# Reading a minibinder interface with GDP-mannose pyrophosphatase

Target, GDP-mannose pyrophosphatase (possibly one domain of it): MKNPWQTKNSKTIYENAWIKLEHHDVVIPSGKDGVYGKVCFKNKAIGIIPIDKEGNTWLVGQYRYTLNAYSLEIPMGGGPINEDFLDSAKRELKEETGLTAEKWTKIMTIHTSNSVTDEEGFIYLAEELTKGETEFEETEQLEIVKLPLSLAVQKVMEGEITDAISIAGLLKVAKMFNL

Starting minibinder, 94 residues: GREARGGLVVFIGPDANGRAFASFTFFDDEEWNSDPNFQELQRLVAQGRFYAARRRASELLAAARTENDAIAYRMTLREIDTADESVRLLARMQ

Predicted structure:
Amino acid sequence: MKNPWQTKNSKTIYENAWIKLEHHDVVIPSGKDGVYGKVCFKNKAIGIIPIDKEGNTWLVGQYRYTLNAYSLEIPMGGGPINEDFLDSAKRELKEETGLTAEKWTKIMTIHTSNSVTDEEGFIYLAEELTKGETEFEETEQLEIVKLPLSLAVQKVMEGEITDAISIAGLLKVAKMFNL
Amino acid sequence: GREARGGLVVFIGPDANGRAFASFTFFDDEEWNSDPNFQELQRLVAQGRFYAARRRASELLAAARTENDAIAYRMTLREIDTADESVRLLARMQ
């Protein structure tokens, strides 16, 4: 299928360590001139769903600056594009929960808001867990919830979990495990 | 006062009789986990007495003399709310 879009020029409007906002002058699919604002992400979003043999999972609670609210989410962090994303997943799981896992499955690729951003996320299922030593950061006001996976899925269904990557991952695992 | 060095961990699940319950602890913080006031909160939550736990945690927060203690009690209050909601939801699922 031929791409119907044409970029005429682009310009950076704002940039920091995590994102770049670009202004594009474009020809839209109808053939008319238009504009497009694009938020470019410098890292991938890496989400992890750890599951133990008893069917429990772990969620992380924290206040999110962009929401000005508490958010309950799967363990998640940034994956630099020059790092192996599985290595990023292992590091983030260990840092946020103290867990390591022997079995890893990439279960999902996700784009969080295609009309606005190129943000790409990868979601891993982590199994055969071992509880390791704590490695929390100095700023750790993280709240960790170990709970039945079915309860985590129900929190998605009830609207308590609102993070898109968490919702997608938990619902995918729910389907995989016939919950 | 003391410093909270780990996160607060909540465990939600069925007890030995299959009833929904919650418990919590400070991850890797022996000083906080041995504090009698915190242990009282742990007992109240494990018994399902969430209103009493919330009331007591609020009193302890109001009386806190250090910012580290205040932070710990604010985290505990949030986790009591999480535990209360989670136990109710789990019970409805059973």

The site centers on a target strand running from L142 to P148. The binder's first strand lies alongside it, with L8, V10 and I12 making backbone hydrogen bonds to target I144 and K146. The binder's fourth helix covers target Q141 and E143 and reaches a target helix bearing L151, Q154, K155 and E158. Off to one side, binder F27 rests against target loop residues T134 and F136.

All structures and outcomes here are computed predictions, and none has been measured in an experiment. Each variant is built from the baseline, the best design up to that point, and compared with it.

## 1. What does V10->L + E85->G do?

Prediction: Computed binding goes down sharply.

In the baseline, binder V10 sits in the middle of the paired strand, against target V145, while binder E85 lies near the like-charged target E160. The variant has no reliable bound structure. Leucine may crowd the strand pairing, or glycine may loosen the fourth helix even as it removes a repulsion.

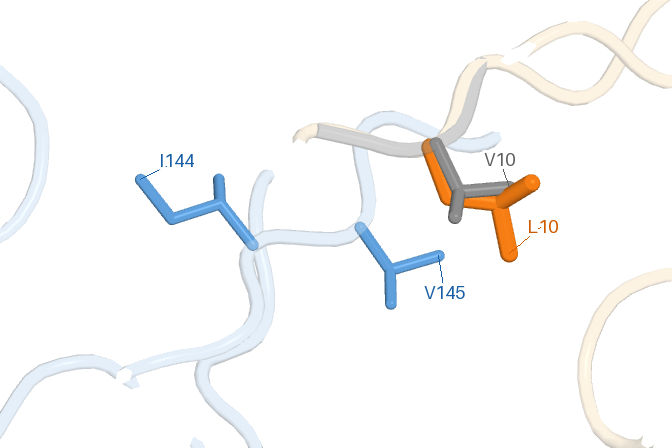
V10->L overlaid on the baseline pose near target I144 and V145, with the old side chain gray, the new one orange and target residues blue. Dashes in these pictures mark polar contacts in a single prediction; the text goes by what most predictions agree on, which may be fewer bonds.

## 2. How does G7->F + I71->Q fare?

Prediction: Binding is essentially unchanged, and the baseline stays.

G7, on the binder's first strand, only grazes target F136 and L142, whereas phenylalanine lies against both and reaches I144. On the fourth helix, glutamine turns I71's nonpolar contact with target Q141 into a hydrogen bond. Both changes look chemically reasonable, so the contacts do not explain the lack of gain.

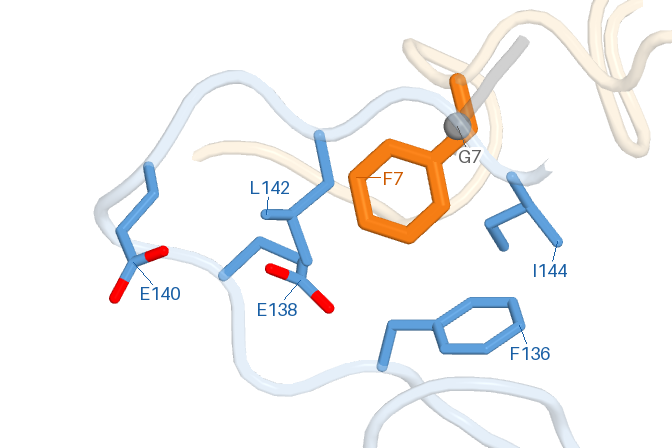
G7->F with target F136, E138, E140, L142 and I144.

## 3. What happens with F11->M + E85->Q?

Prediction: The variant comes out about level and is not kept.

Methionine rests against target K146 much as the binder's strand residue F11 does, one nonpolar side chain replacing another. Glutamine at binder position 85 removes the negative charge near target E160 and hardly contacts it. The tie suggests that this repulsion is no major burden.

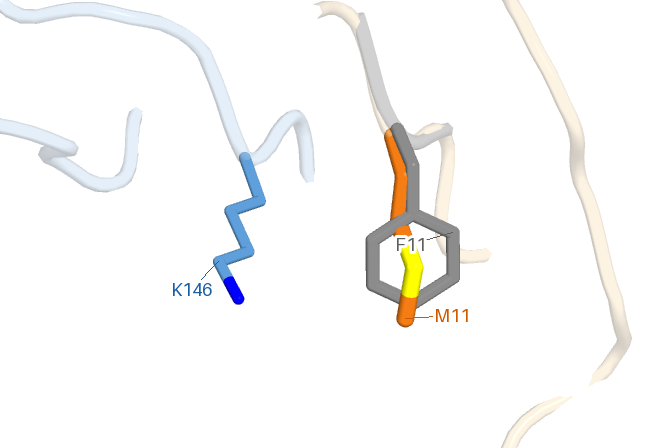
F11->M beside target K146.

## 4. Does I12->W + F27->Y change the picture?

Prediction: The pair is predicted to impair binding.

Binder I12 hydrogen-bonds to the backbone of target K146 and sets its side chain against L147 and L151. Tryptophan may be too bulky for that hydrophobic patch, while tyrosine adds a hydroxyl where binder F27 meets the target loop. With no dependable pose for the variant, either could be responsible.

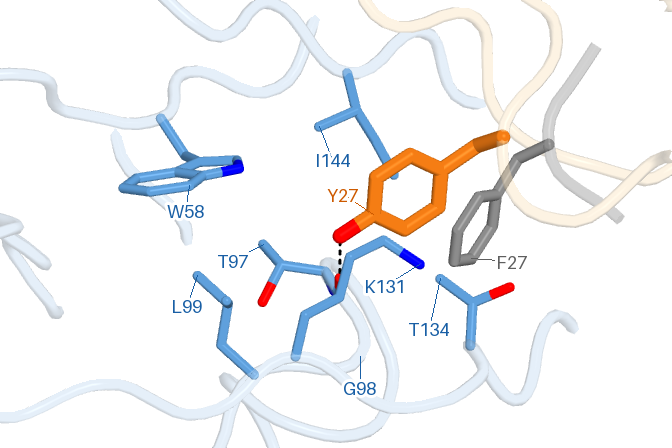
F27->Y among target residues including W58, L99, K131, T134 and I144.

## 5. Where does F11->E + I12->T land?

Prediction: It comes out far behind the baseline.

These neighbors on the binder strand face different chemistry: F11 meets the positively charged target K146, and I12 meets the nonpolar L147 and L151. Glutamate could in principle complement the lysine, whereas threonine brings a polar group to the leucines. That makes position 12 the likelier problem, though the variant cannot be placed reliably.

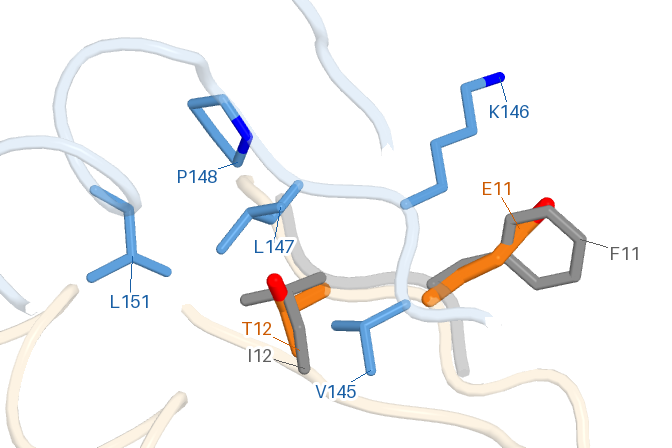
F11->E and I12->T with target V145, K146, L147, P148 and L151.

## 6. What is the effect of M75->H + L90->W?

Prediction: Computed binding falls steeply.

Both positions are on the binder's fourth helix, where M75 leans on target Q141 and L90 just brushes target L151. Rigid rings may fit poorly in place of these more adaptable side chains. No convincing complex emerges to show which substitution matters more.

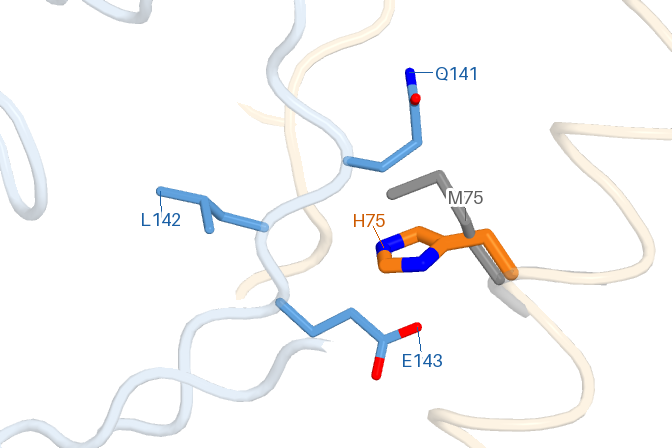
M75->H overlaid on the baseline pose near target Q141, L142 and E143.

## 7. How does L8->A + I12->A compare?

Prediction: This variant comes out behind.

Binder L8 and I12 pair with target I144 and K146 through their backbones. Alanine can make the same bonds, but it favors strands less and offers far less surface to target L147 and L151. Either loss could matter, and the variant's binding geometry is uncertain.

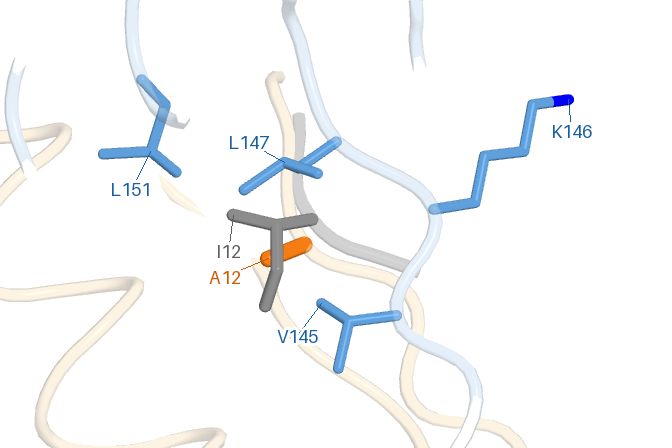
I12->A with target V145, K146, L147 and L151.

## 8. What follows from S86->T + L89->F?

Prediction: The substitutions are predicted to impair binding severely.

Here the binder's fourth helix meets the target helix. Binder S86 hydrogen-bonds to target K155, and binder L89 nestles among L151, Q154 and E158. Both replacements add bulk, which may pry the helices apart, although there is no trustworthy pose in which to check.

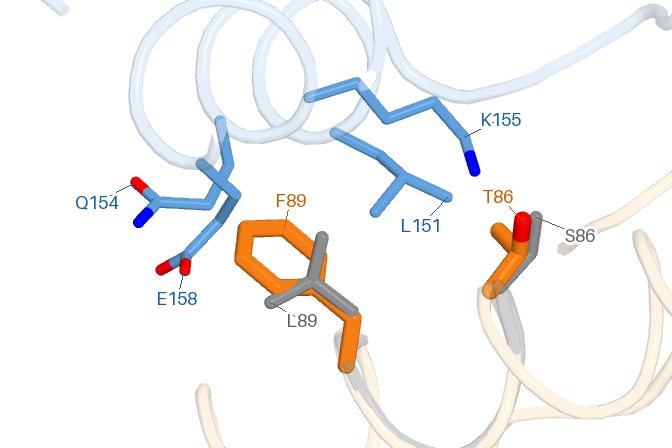
S86->T and L89->F overlaid on the baseline pose near target L151, Q154, K155 and E158.

## 9. What about I12->W + F27->T?

Prediction: Computed binding goes down by a wide margin.

Tryptophan again replaces the binder isoleucine facing target L147 and L151, and now the binder loop also loses the ring that meets target T134 and F136. The bound arrangement is unresolved. The drop is larger than in variant 4, suggesting that threonine serves less well than tyrosine at position 27, at least alongside W12.

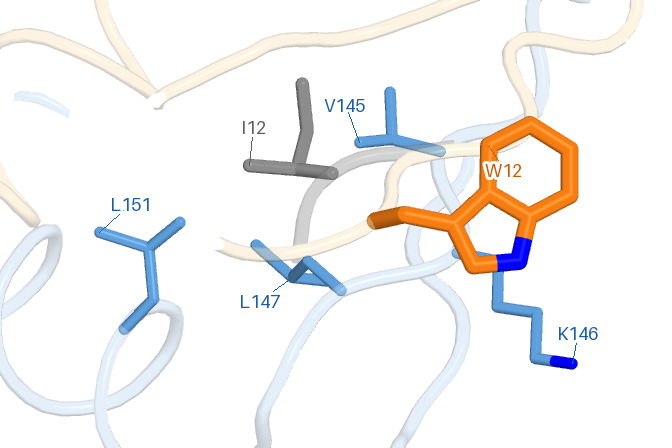
I12->W overlaid on the baseline pose near target V145, K146, L147 and L151.

## 10. How does R5->M + I12->W turn out?

Prediction: It finishes far behind, so the starting design remains the baseline.

Binder loop residue R5 has only a glancing contact with target E140, and methionine removes its positive charge. This variant also lacks a reliable pose. Tryptophan at position 12 has now lost with three different partner substitutions, which points to it as a shared cause.

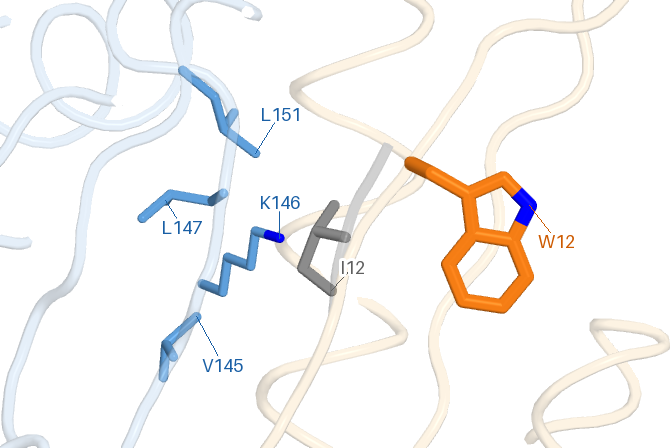
I12->W placed on the baseline pose beside target V145, K146, L147 and L151.

## 11. What does G6->H + F11->E do?

Prediction: The pair is predicted to improve binding and becomes the baseline.

Binder E11 still lies along target K146, as phenylalanine did, and adds a salt bridge to it. Binder G6 only skimmed target F136 and E140, but H6 makes a backbone hydrogen bond with target L142, and so does binder L8. The charge pairing, the longer strand pairing or both may account for the gain. Since E11 is tolerated here, I12->T looks more suspect in variant 5.

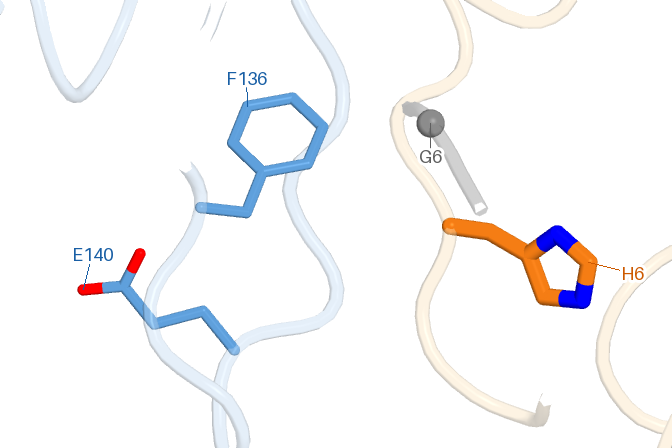
G6->H near target F136 and E140.

## 12. Where does F27->P + M75->F land?

Prediction: Computed binding holds roughly steady, and neither substitution is kept.

Binder F27, which touches target K131 and T134 in this baseline, gives way to a proline with no lasting target contact. Binder F75 keeps methionine's contacts with target Q141 and E143 and adds L142. Binder D28 and T82 gain hydrogen bonds to target T134 and E143 respectively, while binder L8 loses its bond to L142. These gains and losses may cancel.

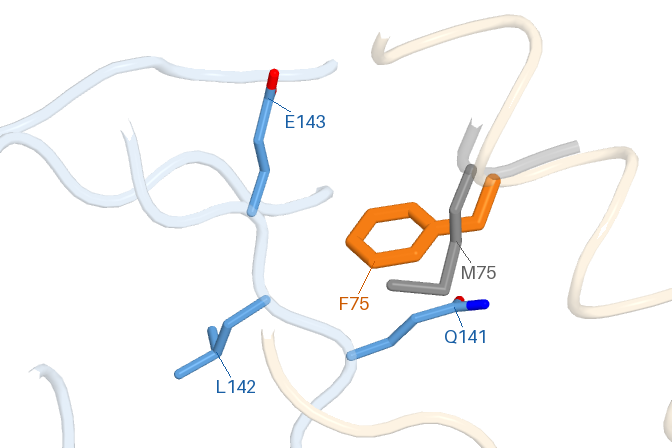
M75->F with target Q141, L142 and E143.

## 13. What happens with G7->A alone?

Prediction: Computed binding goes up, and A7 is carried forward.

Alanine's methyl group settles against target F136 and L142, which glycine scarcely reached, and binder I71 gains contact with target Q141. The credit belongs to a single substitution, which probably fills a small hydrophobic gap and restrains the backbone. Phenylalanine reached the same patch without a gain in variant 2, but in a different background and with another substitution.

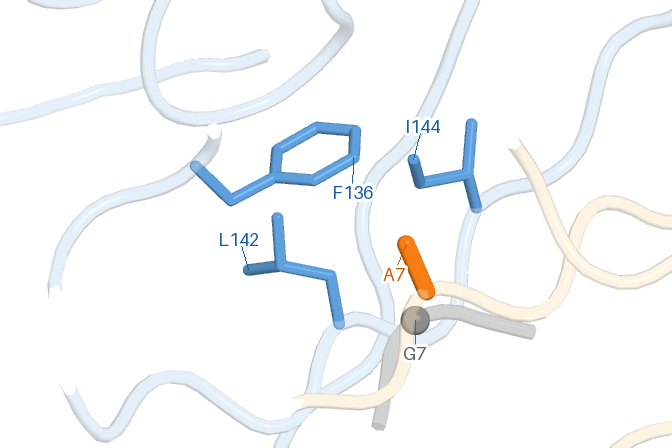
G7->A with target F136, L142 and I144.

## 14. Does E3->P + R5->H make a difference?

Prediction: The variant is about even with the baseline, which stays.

In the binder's opening loop, E3 has no stable target contact and R5 only light ones. P3 now touches target E138, H5 rests on F136 and E138 and bonds to the E138 backbone, and binder H6 gains a backbone bond to target E140. Why these additions bring no benefit is unclear, though ordering flexible loops can cost as much as it earns.

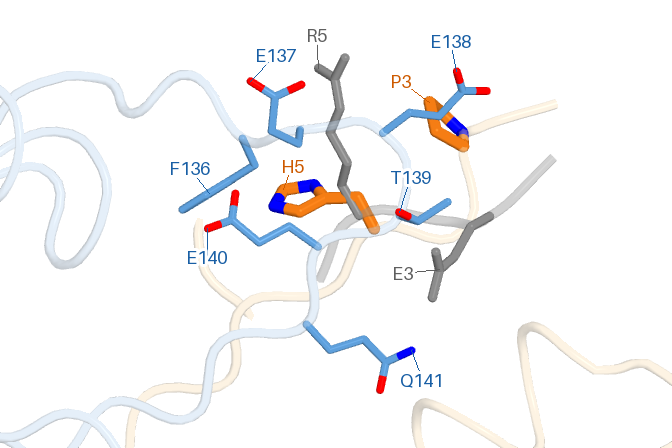
E3->P and R5->H along the target stretch from F136 to Q141.

## 15. How does H6->G + E79->G fare?

Prediction: It comes out ahead and is the new baseline.

Back as glycine, binder position 6 keeps its backbone bond to target L142, so that bond does not require histidine. On the fourth helix, E79 hydrogen-bonded to the backbone of target I144 but also pressed against the like-charged E143. Glycine gives up the bond and nearly all of that contact.

The surroundings rearrange. Binder T82 gains a hydrogen bond to target E143, binder V10 shifts from V145 to E143, and binder A7 reaches I144, while M75 and R78 let go of E143. Relief of charge repulsion is a plausible explanation, but neither substitution is tested alone.

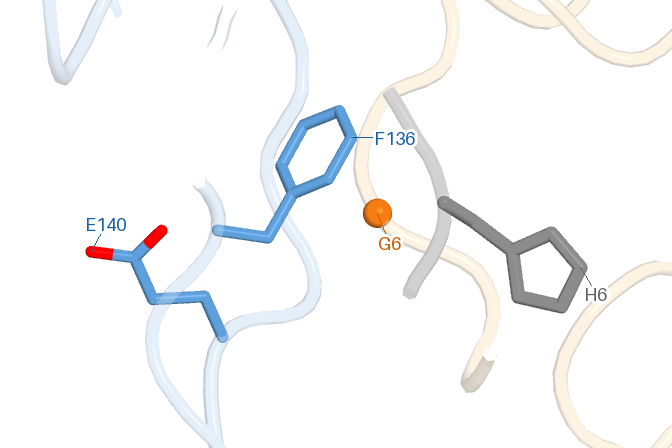
H6->G near target F136 and E140.

## 16. What is the effect of I12->W + G13->L?

Prediction: The pair is predicted to impair binding greatly.

Binder W12 keeps the backbone bond to target K146 and the contacts with L147 and L151, and adds P148. Binder G13 had brushed P148, but L13 finds no stable partner. Binder V10 regains target V145, while binder L90 loses L151. Tryptophan may be nudging the fourth helix away, though leucine could also strain the binder strand.

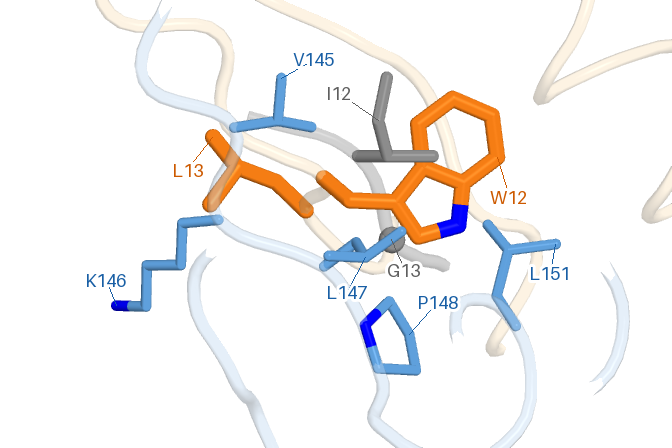
I12->W and G13->L with target V145, K146, L147, P148 and L151.

## 17. What follows from G6->P + N37->D?

Prediction: Computed binding scarcely moves, and the baseline stays.

Proline has no backbone NH to donate, and binder position 6 trades its hydrogen bond with target L142 for faint contacts with Q141 and L142. Binder A7 also loses touch with target I144. Position 37, on the binder's second helix, makes no consistent target contact as either asparagine or aspartate.

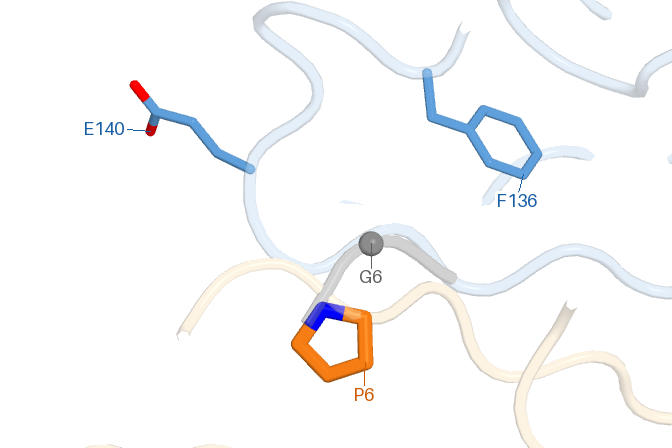
G6->P near target F136 and E140.

## 18. How does G6->P compare on its own?

Prediction: It comes out about level and is not adopted.

The backbone bond from binder position 6 to target L142 again gives way to light contact with Q141 and L142. With no second substitution to mask a loss, this suggests that the bond is dispensable, or that proline's rigidity makes up for it.

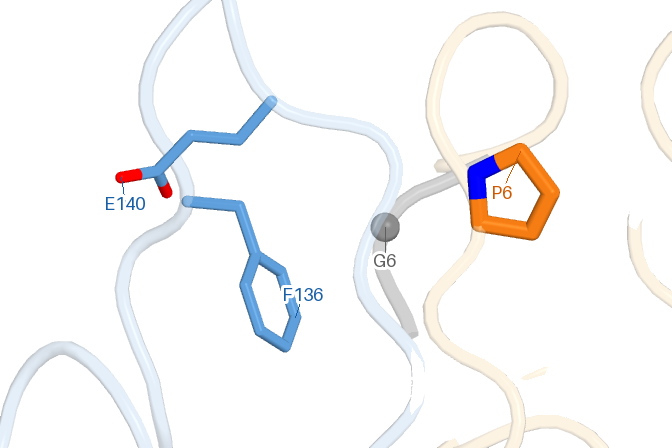
G6->P beside target F136 and E140.

## What this target wants from a binder

The best design is variant 15, which differs from the start by G7->A + F11->E + E79->G. It comes out far ahead of the start in the prediction, with a confidently modelled interface.

Final sequence: GREARGALVVEIGPDANGRAFASFTFFDDEEWNSDPNFQELQRLVAQGRFYAARRRASELLAAARTENDAIAYRMTLRGIDTADESVRLLARMQ

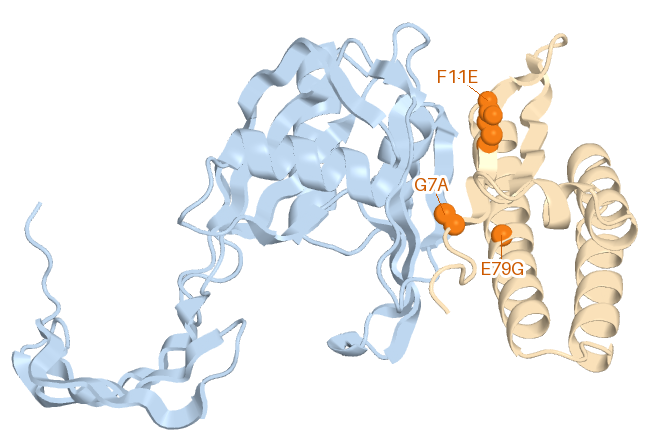
The final complex, with the target pale blue, the binder pale orange and side chains that differ from the start as orange spheres.

The predictions favor a binder strand that pairs with target L142, I144 and K146 through the backbones of positions 8, 10 and 12. Along it, they favor alanine at 7 against target F136 and L142, the only gain traced to a single substitution. The best design also has valine at 10, glutamate at 11 to complement target K146, and isoleucine at 12 against L147 and L151. Position 12 seems to need a medium-sized hydrophobic side chain: every variant with tryptophan, threonine or alanine there falls behind, though each carries a second substitution.

On the binder's fourth helix, the favored arrangement has small hydrogen-bonding residues at 82 and 86 for target E143 and K155, and flexible nonpolar ones at 89, 90 and 93 around target L151. Extra bulk at 86, 89 or 90 looks risky, and an acid at 79 beside target E143 is probably best avoided, though both inferences rest on paired substitutions. The binder's opening loop is more forgiving, and gaining or losing contacts there can leave predicted binding much the same.